The target was a DUF4240 domain-containing protein from Streptomyces.

Target sequence: MIVPDPSVAPAAVLAHVRALCEVVLRSEDVERLADFQDTFDQAGARTYACLLYTLGKRDSALYWWRFAAGAGDPLAAHLLAAHHAAVGLTPDARVWRAFAQMLGFTLDEHLPKPVHTETALAEAFASEIPWDNARGAFLSGFPRDLATR

Starting binder sequence: MSLTDKEKARELLKIVIEFNKELAKRGINKNSFLVKMSEEELLKFLDKAYESEGPLLFIFFEEAAGFMKAQVKKSGSKKLKKLYEKFMKIFNQ

A model of the two together, with the target as the first chain:
Amino acid sequence: MIVPDPSVAPAAVLAHVRALCEVVLRSEDVERLADFQDTFDQAGARTYACLLYTLGKRDSALYWWRFAAGAGDPLAAHLLAAHHAAVGLTPDARVWRAFAQMLGFTLDEHLPKPVHTETALAEAFASEIPWDNARGAFLSGFPRDLATR
Amino acid sequence: MSLTDKEKARELLKIVIEFNKELAKRGINKNSFLVKMSEEELLKFLDKAYESEGPLLFIFFEEAAGFMKAQVKKSGSKKLKKLYEKFMKIFNQ
């Protein structure tokens, strides 16, 4: 897979990041969303961040990718690197690339296999989140409180 | 300072590895690279990353601290709490 050059085609790199998110959301890792609030595991955090990213909740997505990277998830570090490169934050992109390398990131090993043709399971999960009440705020805020304390 | 920044980073990574191995016994992140790869190999990766990025690598340890804190709060485990406290003592030096 050829990664687009962000200095020449930043929109193509962002599309690549979104495409990787969709692969993750079609993978078996989507099943981790149901248990994520109880486990805070790296694959769950990364998958939740991918969902948030596709829903346009980019600040929340970046938060959960950082959480996942800190938990040792190489794909989350790679996605952070690609996103920051695409938006022109080159120092941040280099740091996250170094983290991905330290964590042994390879696309072949760490991009989960898509087992669904659509993101229907992730969309069903998202539709159950009450984004406008305490439960939705809980998912958006609760892990942040744990991460910062 | 009793440790150089590189020595500090290596000590922090050792604790992160031990913390993640303890989590794996509890069924969390069992397939993590930090659990499956040897400490020696992970330290070699850290040394290469430190040569490239230097002190900016401490951003990773800041994020690792957040993850560890979340796990300590969720589990209530005394062992995980001790590892987290050891990590934070070194991180804050």

Nothing was measured in the laboratory: every structure was predicted, and every effect was judged by the prediction model's interface score.

The first variant made the replacement N29Y in a binder loop, where the asparagine lay against target D41 and Q42 and hydrogen-bonded to the Q42 backbone. By the score it was far inferior to the starting design, which remained the incumbent. The model could not place the variant with confidence. Tyrosine probably could not reproduce the short amide's hydrogen bond in the space available.

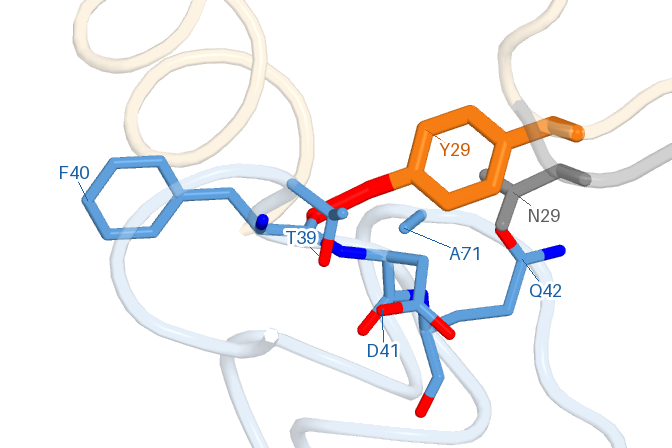
N29Y beside target D41 and Q42, with the old side chain gray, the new one orange and target residues blue. The close-ups each come from a single predicted structure, whose polar contacts are dashed; the discussion ignores those that don't recur across predictions.

In binder helix 3, A64Q lengthened a side chain that had only grazed target G70. This variant proved far inferior and was set aside. No reliable binding geometry emerged, but a long polar side chain may have been hard to accommodate so near the target's backbone.

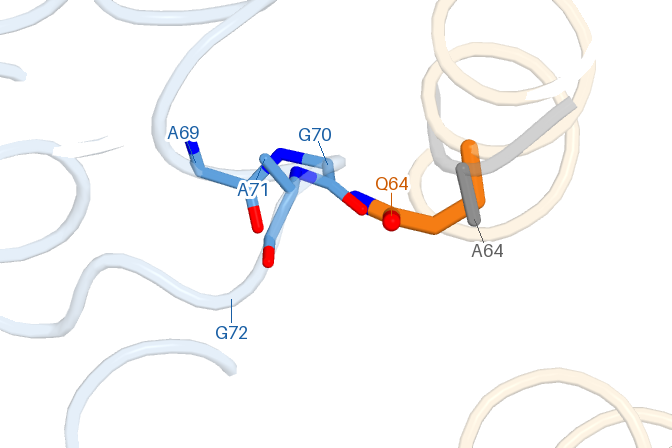
A64Q laid onto the earlier design's pose, near target A69, G70, A71 and G72.

F67W enlarged the helix 3 ring that rested on the target's own F67 and A71. The score rated it inferior to the incumbent. With the complex left uncertain, one could only infer that the bulkier indole fitted this hydrophobic patch less well than phenylalanine.

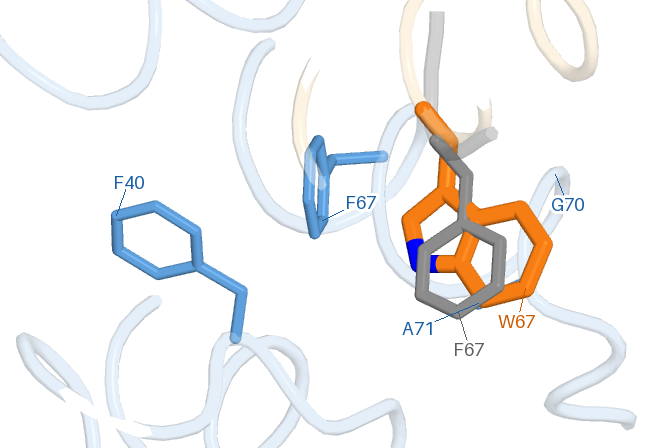
Binder F67W superimposed on the earlier design's pose, with target F40, F67, G70 and A71.

One helical turn away, E63T replaced the glutamate that lay against target R66. It too was inferior, and its placement was doubtful. Threonine lacks both the reach and the negative charge of glutamate, either of which could have mattered beside an arginine.

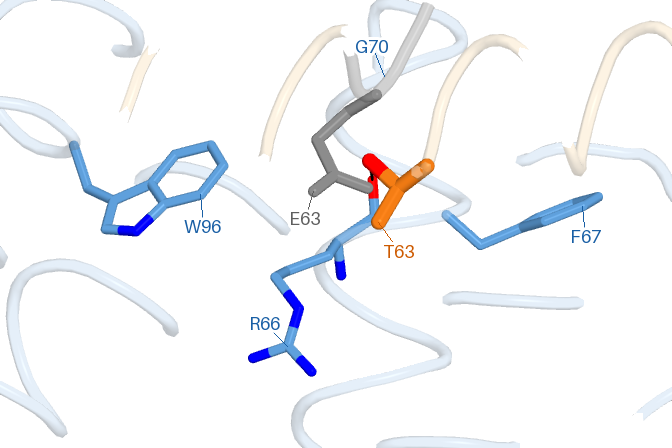
E63T with target R66, F67, G70 and W96.

F60H exchanged the helix 3 phenylalanine touching target F99 and M102 for histidine. The result was far inferior by the score, so the starting design still stood. The model found no convincing arrangement of the two chains. A smaller, polar ring was presumably a poor partner for these nonpolar side chains.

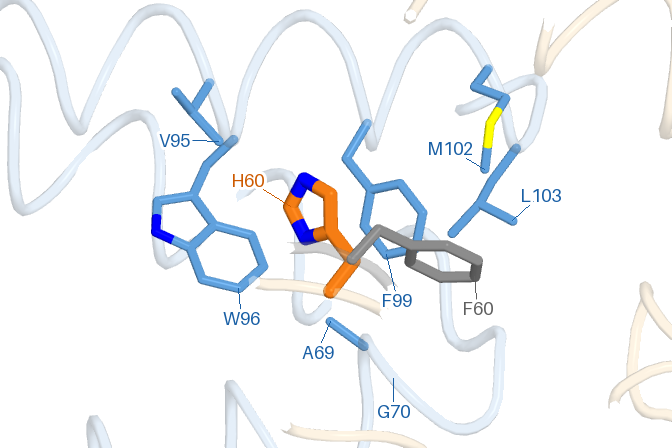
F60H among target W96, F99, M102 and L103.

The next variant combined S52E + A70V. Binder S52, in helix 2, had no consistent contact with the target, while A70, in helix 3, touched target F67 and L146. The pair was superior by the score and became the incumbent. E52 brushed target R94 and Q101, and V70 sat against target F40 and F67. Valine may have filled the aromatic patch better, and glutamate may have complemented the arginine's charge, but their contributions could not be separated.

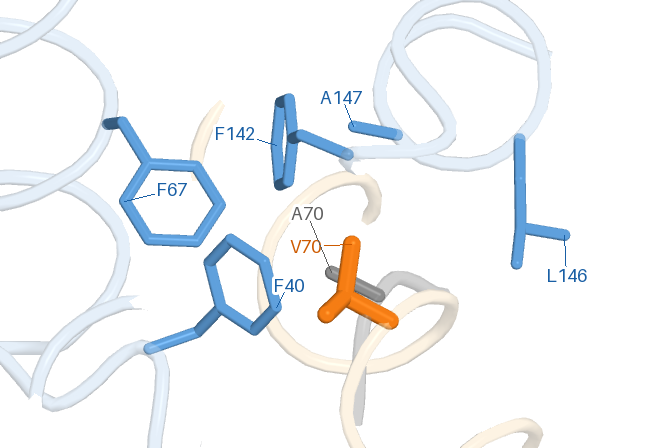
A70V with target F40, F67, F142 and L146.

On this new background, A64V put a branched hydrophobic residue where the helix 3 alanine had lightly touched target G70. The score was essentially unchanged, and alanine was kept. Valine made fuller contact with G70, but binder L34 lost target G72 and binder I59 lost target W96. The local gain and the more distant losses may have cancelled.

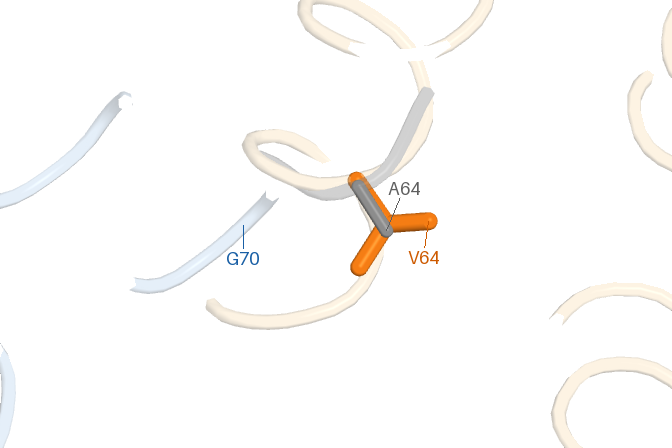
A64V next to target G70.

F67L + Q71F altered two helix 3 residues: the phenylalanine lying on target F67 and A71, and the glutamine hydrogen-bonded to the backbone of target T39 and F40. Against the incumbent, the combination was far inferior. It gave no trustworthy complex. Leucine gave up an aromatic face and phenylalanine could not supply glutamine's hydrogen bonds, so either replacement, or both, could have been responsible.

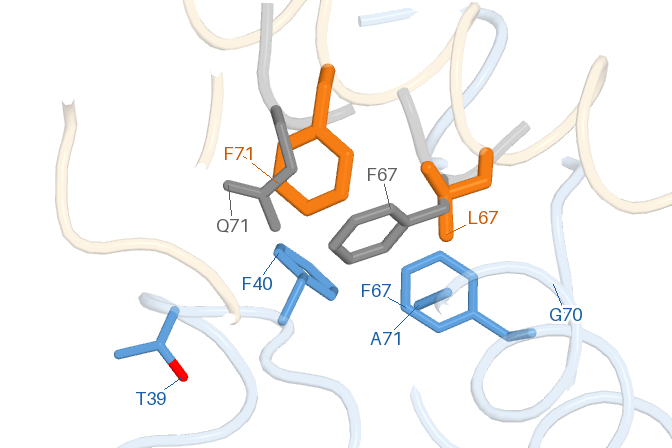
Binder F67L + Q71F with target T39, F40, F67 and A71.

A64N introduced a short amide at the helix 3 position that skimmed target G70. It scored as inferior and was not kept. Although asparagine hydrogen-bonded to the G70 backbone, binder I28, E53 and I59 lost their respective contacts with target D41, A98 and F99. Taken with glutamine and valine, this suggested that the site accepted compact nonpolar residues, whereas polar amides disturbed the surrounding fit.

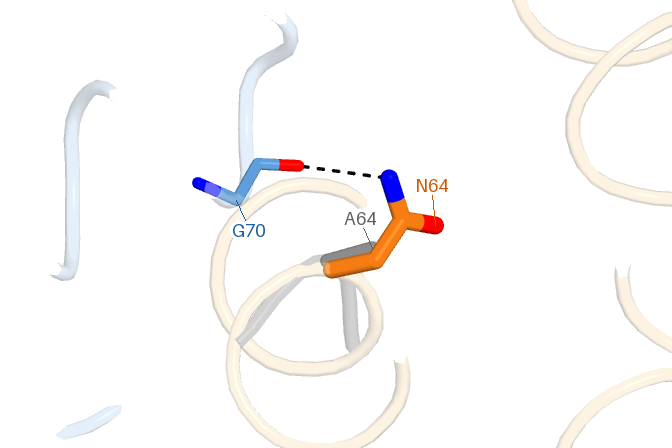
A64N next to target G70.

K69V removed a positive charge from helix 3, where the lysine had leaned on target L146. Variant and incumbent came out about level, and lysine stayed. Valine touched target A147 instead, apparently trading one modest contact for another.

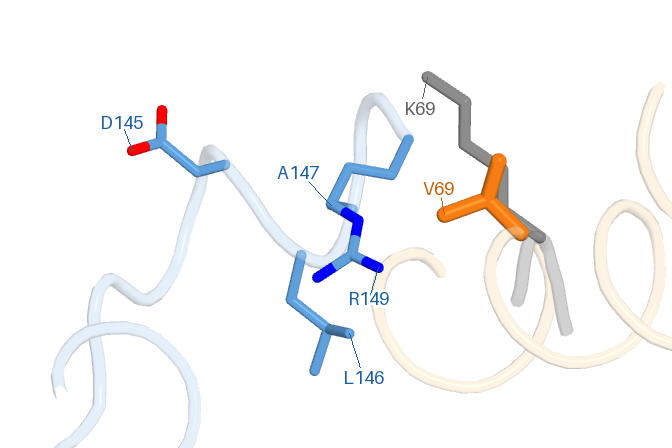
K69V with target D145, L146, A147 and R149.

Farther along helix 3, K73H replaced a lysine that had no persistent partner on the target. This variant was superior by the score and took over as the incumbent. Histidine settled against target P143, and binder K69 gained a salt bridge to target D145. Flat rings often pair well with proline, so the new packing plausibly helped, perhaps together with the ion pair.

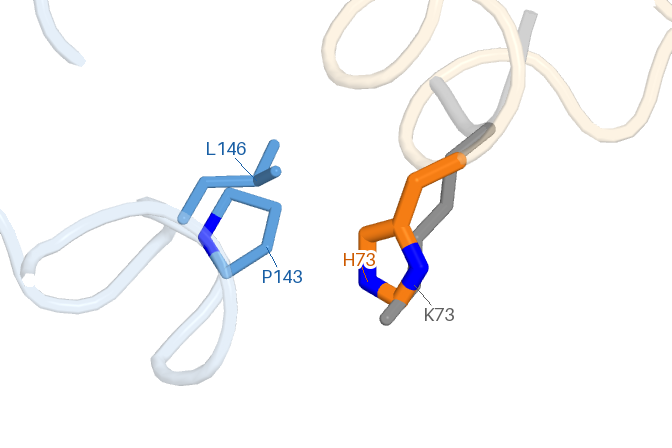
K73H near target P143 and L146.

E63S shortened the helix 3 glutamate that contacted target R66. The score placed it far inferior to the incumbent, and the model settled on no dependable binding mode. Serine, unlike threonine, is unbranched, so the shared loss of length and charge seemed the likelier explanation for both results at this position.

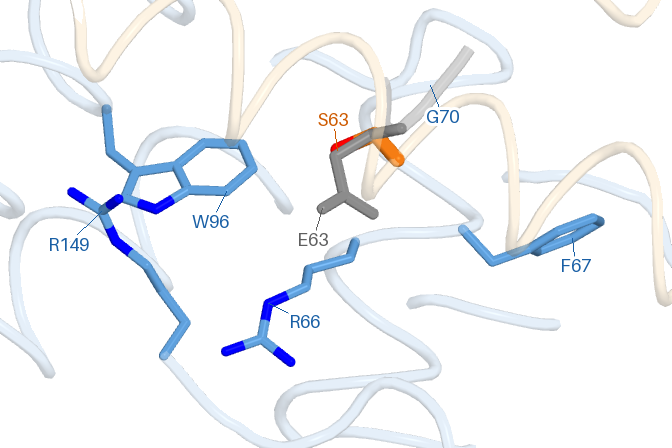
E63S with target R66, F67, W96 and R149.

In binder helix 2, F45R substituted arginine for a phenylalanine that rested on target M102. It was far superior by the score and was carried forward. Arginine kept the M102 contact and added a hydrogen bond to the backbone of target Q101, although the salt bridge between binder K69 and target D145 disappeared. Its aliphatic stem probably served the methionine much as the ring had, while its polar tip offered a bond that phenylalanine could not.

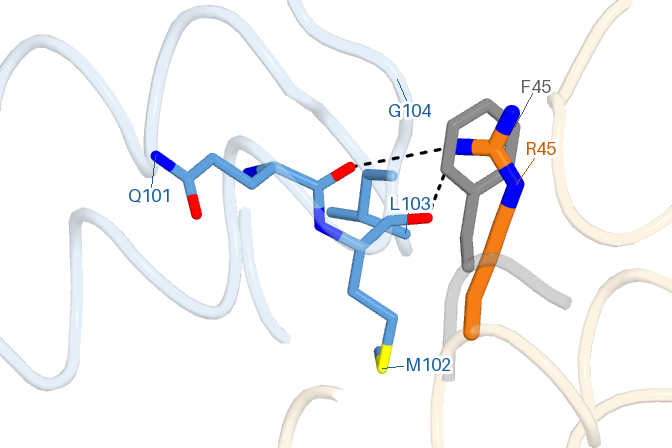
F45R with target Q101, M102, L103 and G104.

F33A trimmed a binder loop residue whose ring had lain on target L103 and G104. The variant was superior and became the incumbent. A33 touched target P74 and L103, and its backbone hydrogen-bonded to that of target G72. Binder N29 and S32 gained hydrogen bonds to the target A71 backbone, and binder M37 reached target L103. Meanwhile, binder I28 and F60 lost contact with target D41 and G70, respectively. Removing the ring seemed to let the loop approach closely enough to engage the target's main chain.

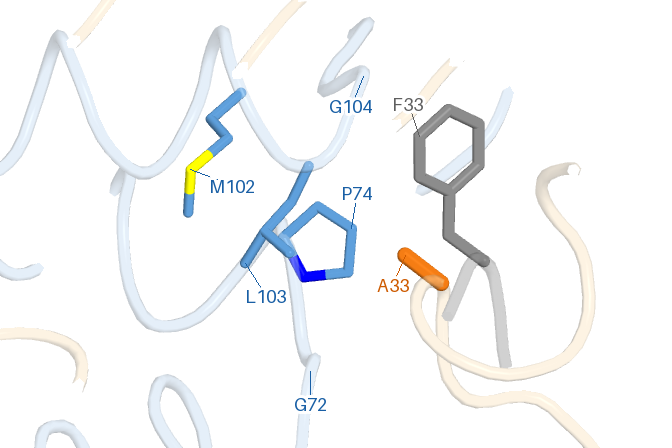
F33A with target G72, P74, L103 and G104.

V70E placed a charge in helix 3, where valine by now contacted target F40, F67, F142 and P143. By the score it was roughly equivalent to the incumbent, which was retained. Glutamate still touched target F40 and F67, perhaps through its methylene groups, but no longer F142 or P143. Binder A49 also lost target M102, and binder H73 lost target P143. The contacts did not explain why these losses cost so little.

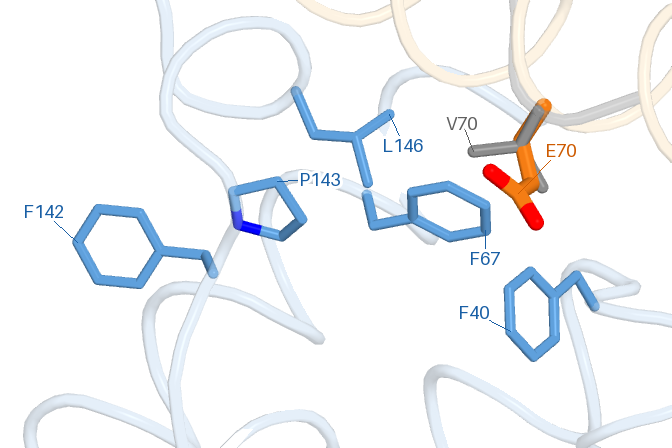
V70E among target F40, F67, F142 and P143.

The best design overall was therefore the one carrying F33A + F45R + S52E + A70V + K73H. It was far superior to the starting design by the score, and its interface was predicted with confidence.

Final binder sequence: MSLTDKEKARELLKIVIEFNKELAKRGINKNSALVKMSEEELLKRLDKAYEEEGPLLFIFFEEAAGFMKVQVHKSGSKKLKKLYEKFMKIFNQ

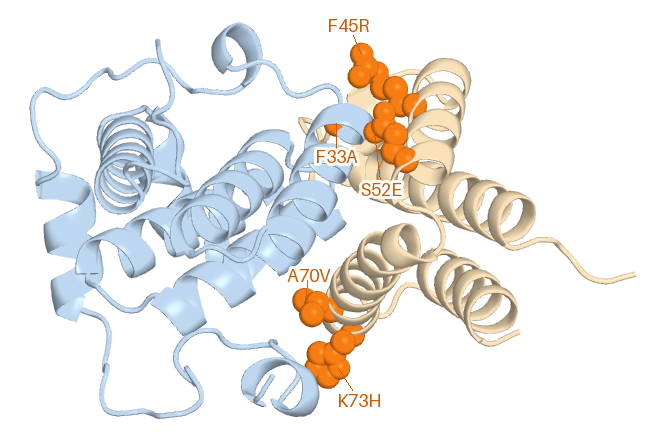
The whole final complex, with the target pale blue, the binder pale orange and side chains that differ from the start as orange spheres.

Against this target, the predictions favored a hydrophobic face on binder helix 3, bordered by well-placed polar groups. Binder L56, L57, I59 and F60 together covered target V95, F99, M102 and L103, while binder F67 met target F67 and A71. Phenylalanine was preferred to histidine at position 60 and to tryptophan at 67. Position 63 called for a long acidic side chain, and in the final model E63 formed salt bridges with target R66 and R149. Binder E53 and K69 paired with target R94 and D145 in that model, although the former was never varied and the latter's bridge came and went.

The predictions also favored hydrogen bonds to the target's backbone, made by asparagine at binder position 29, arginine at 45 and a loop with a small residue at 33. Binder Q71 made such bonds too, but was never tested alone. Histidine was preferred to lysine at 73, whereas E52 and V70 were supported only as a pair, and positions 69 and 70 each tolerated a quite different side chain. The choices to avoid were a bulky ring at binder position 29 or 33, a polar ring at 60, a short neutral residue at 63, a larger ring at 67, and an amide at 64, where even a new backbone hydrogen bond came with an inferior prediction.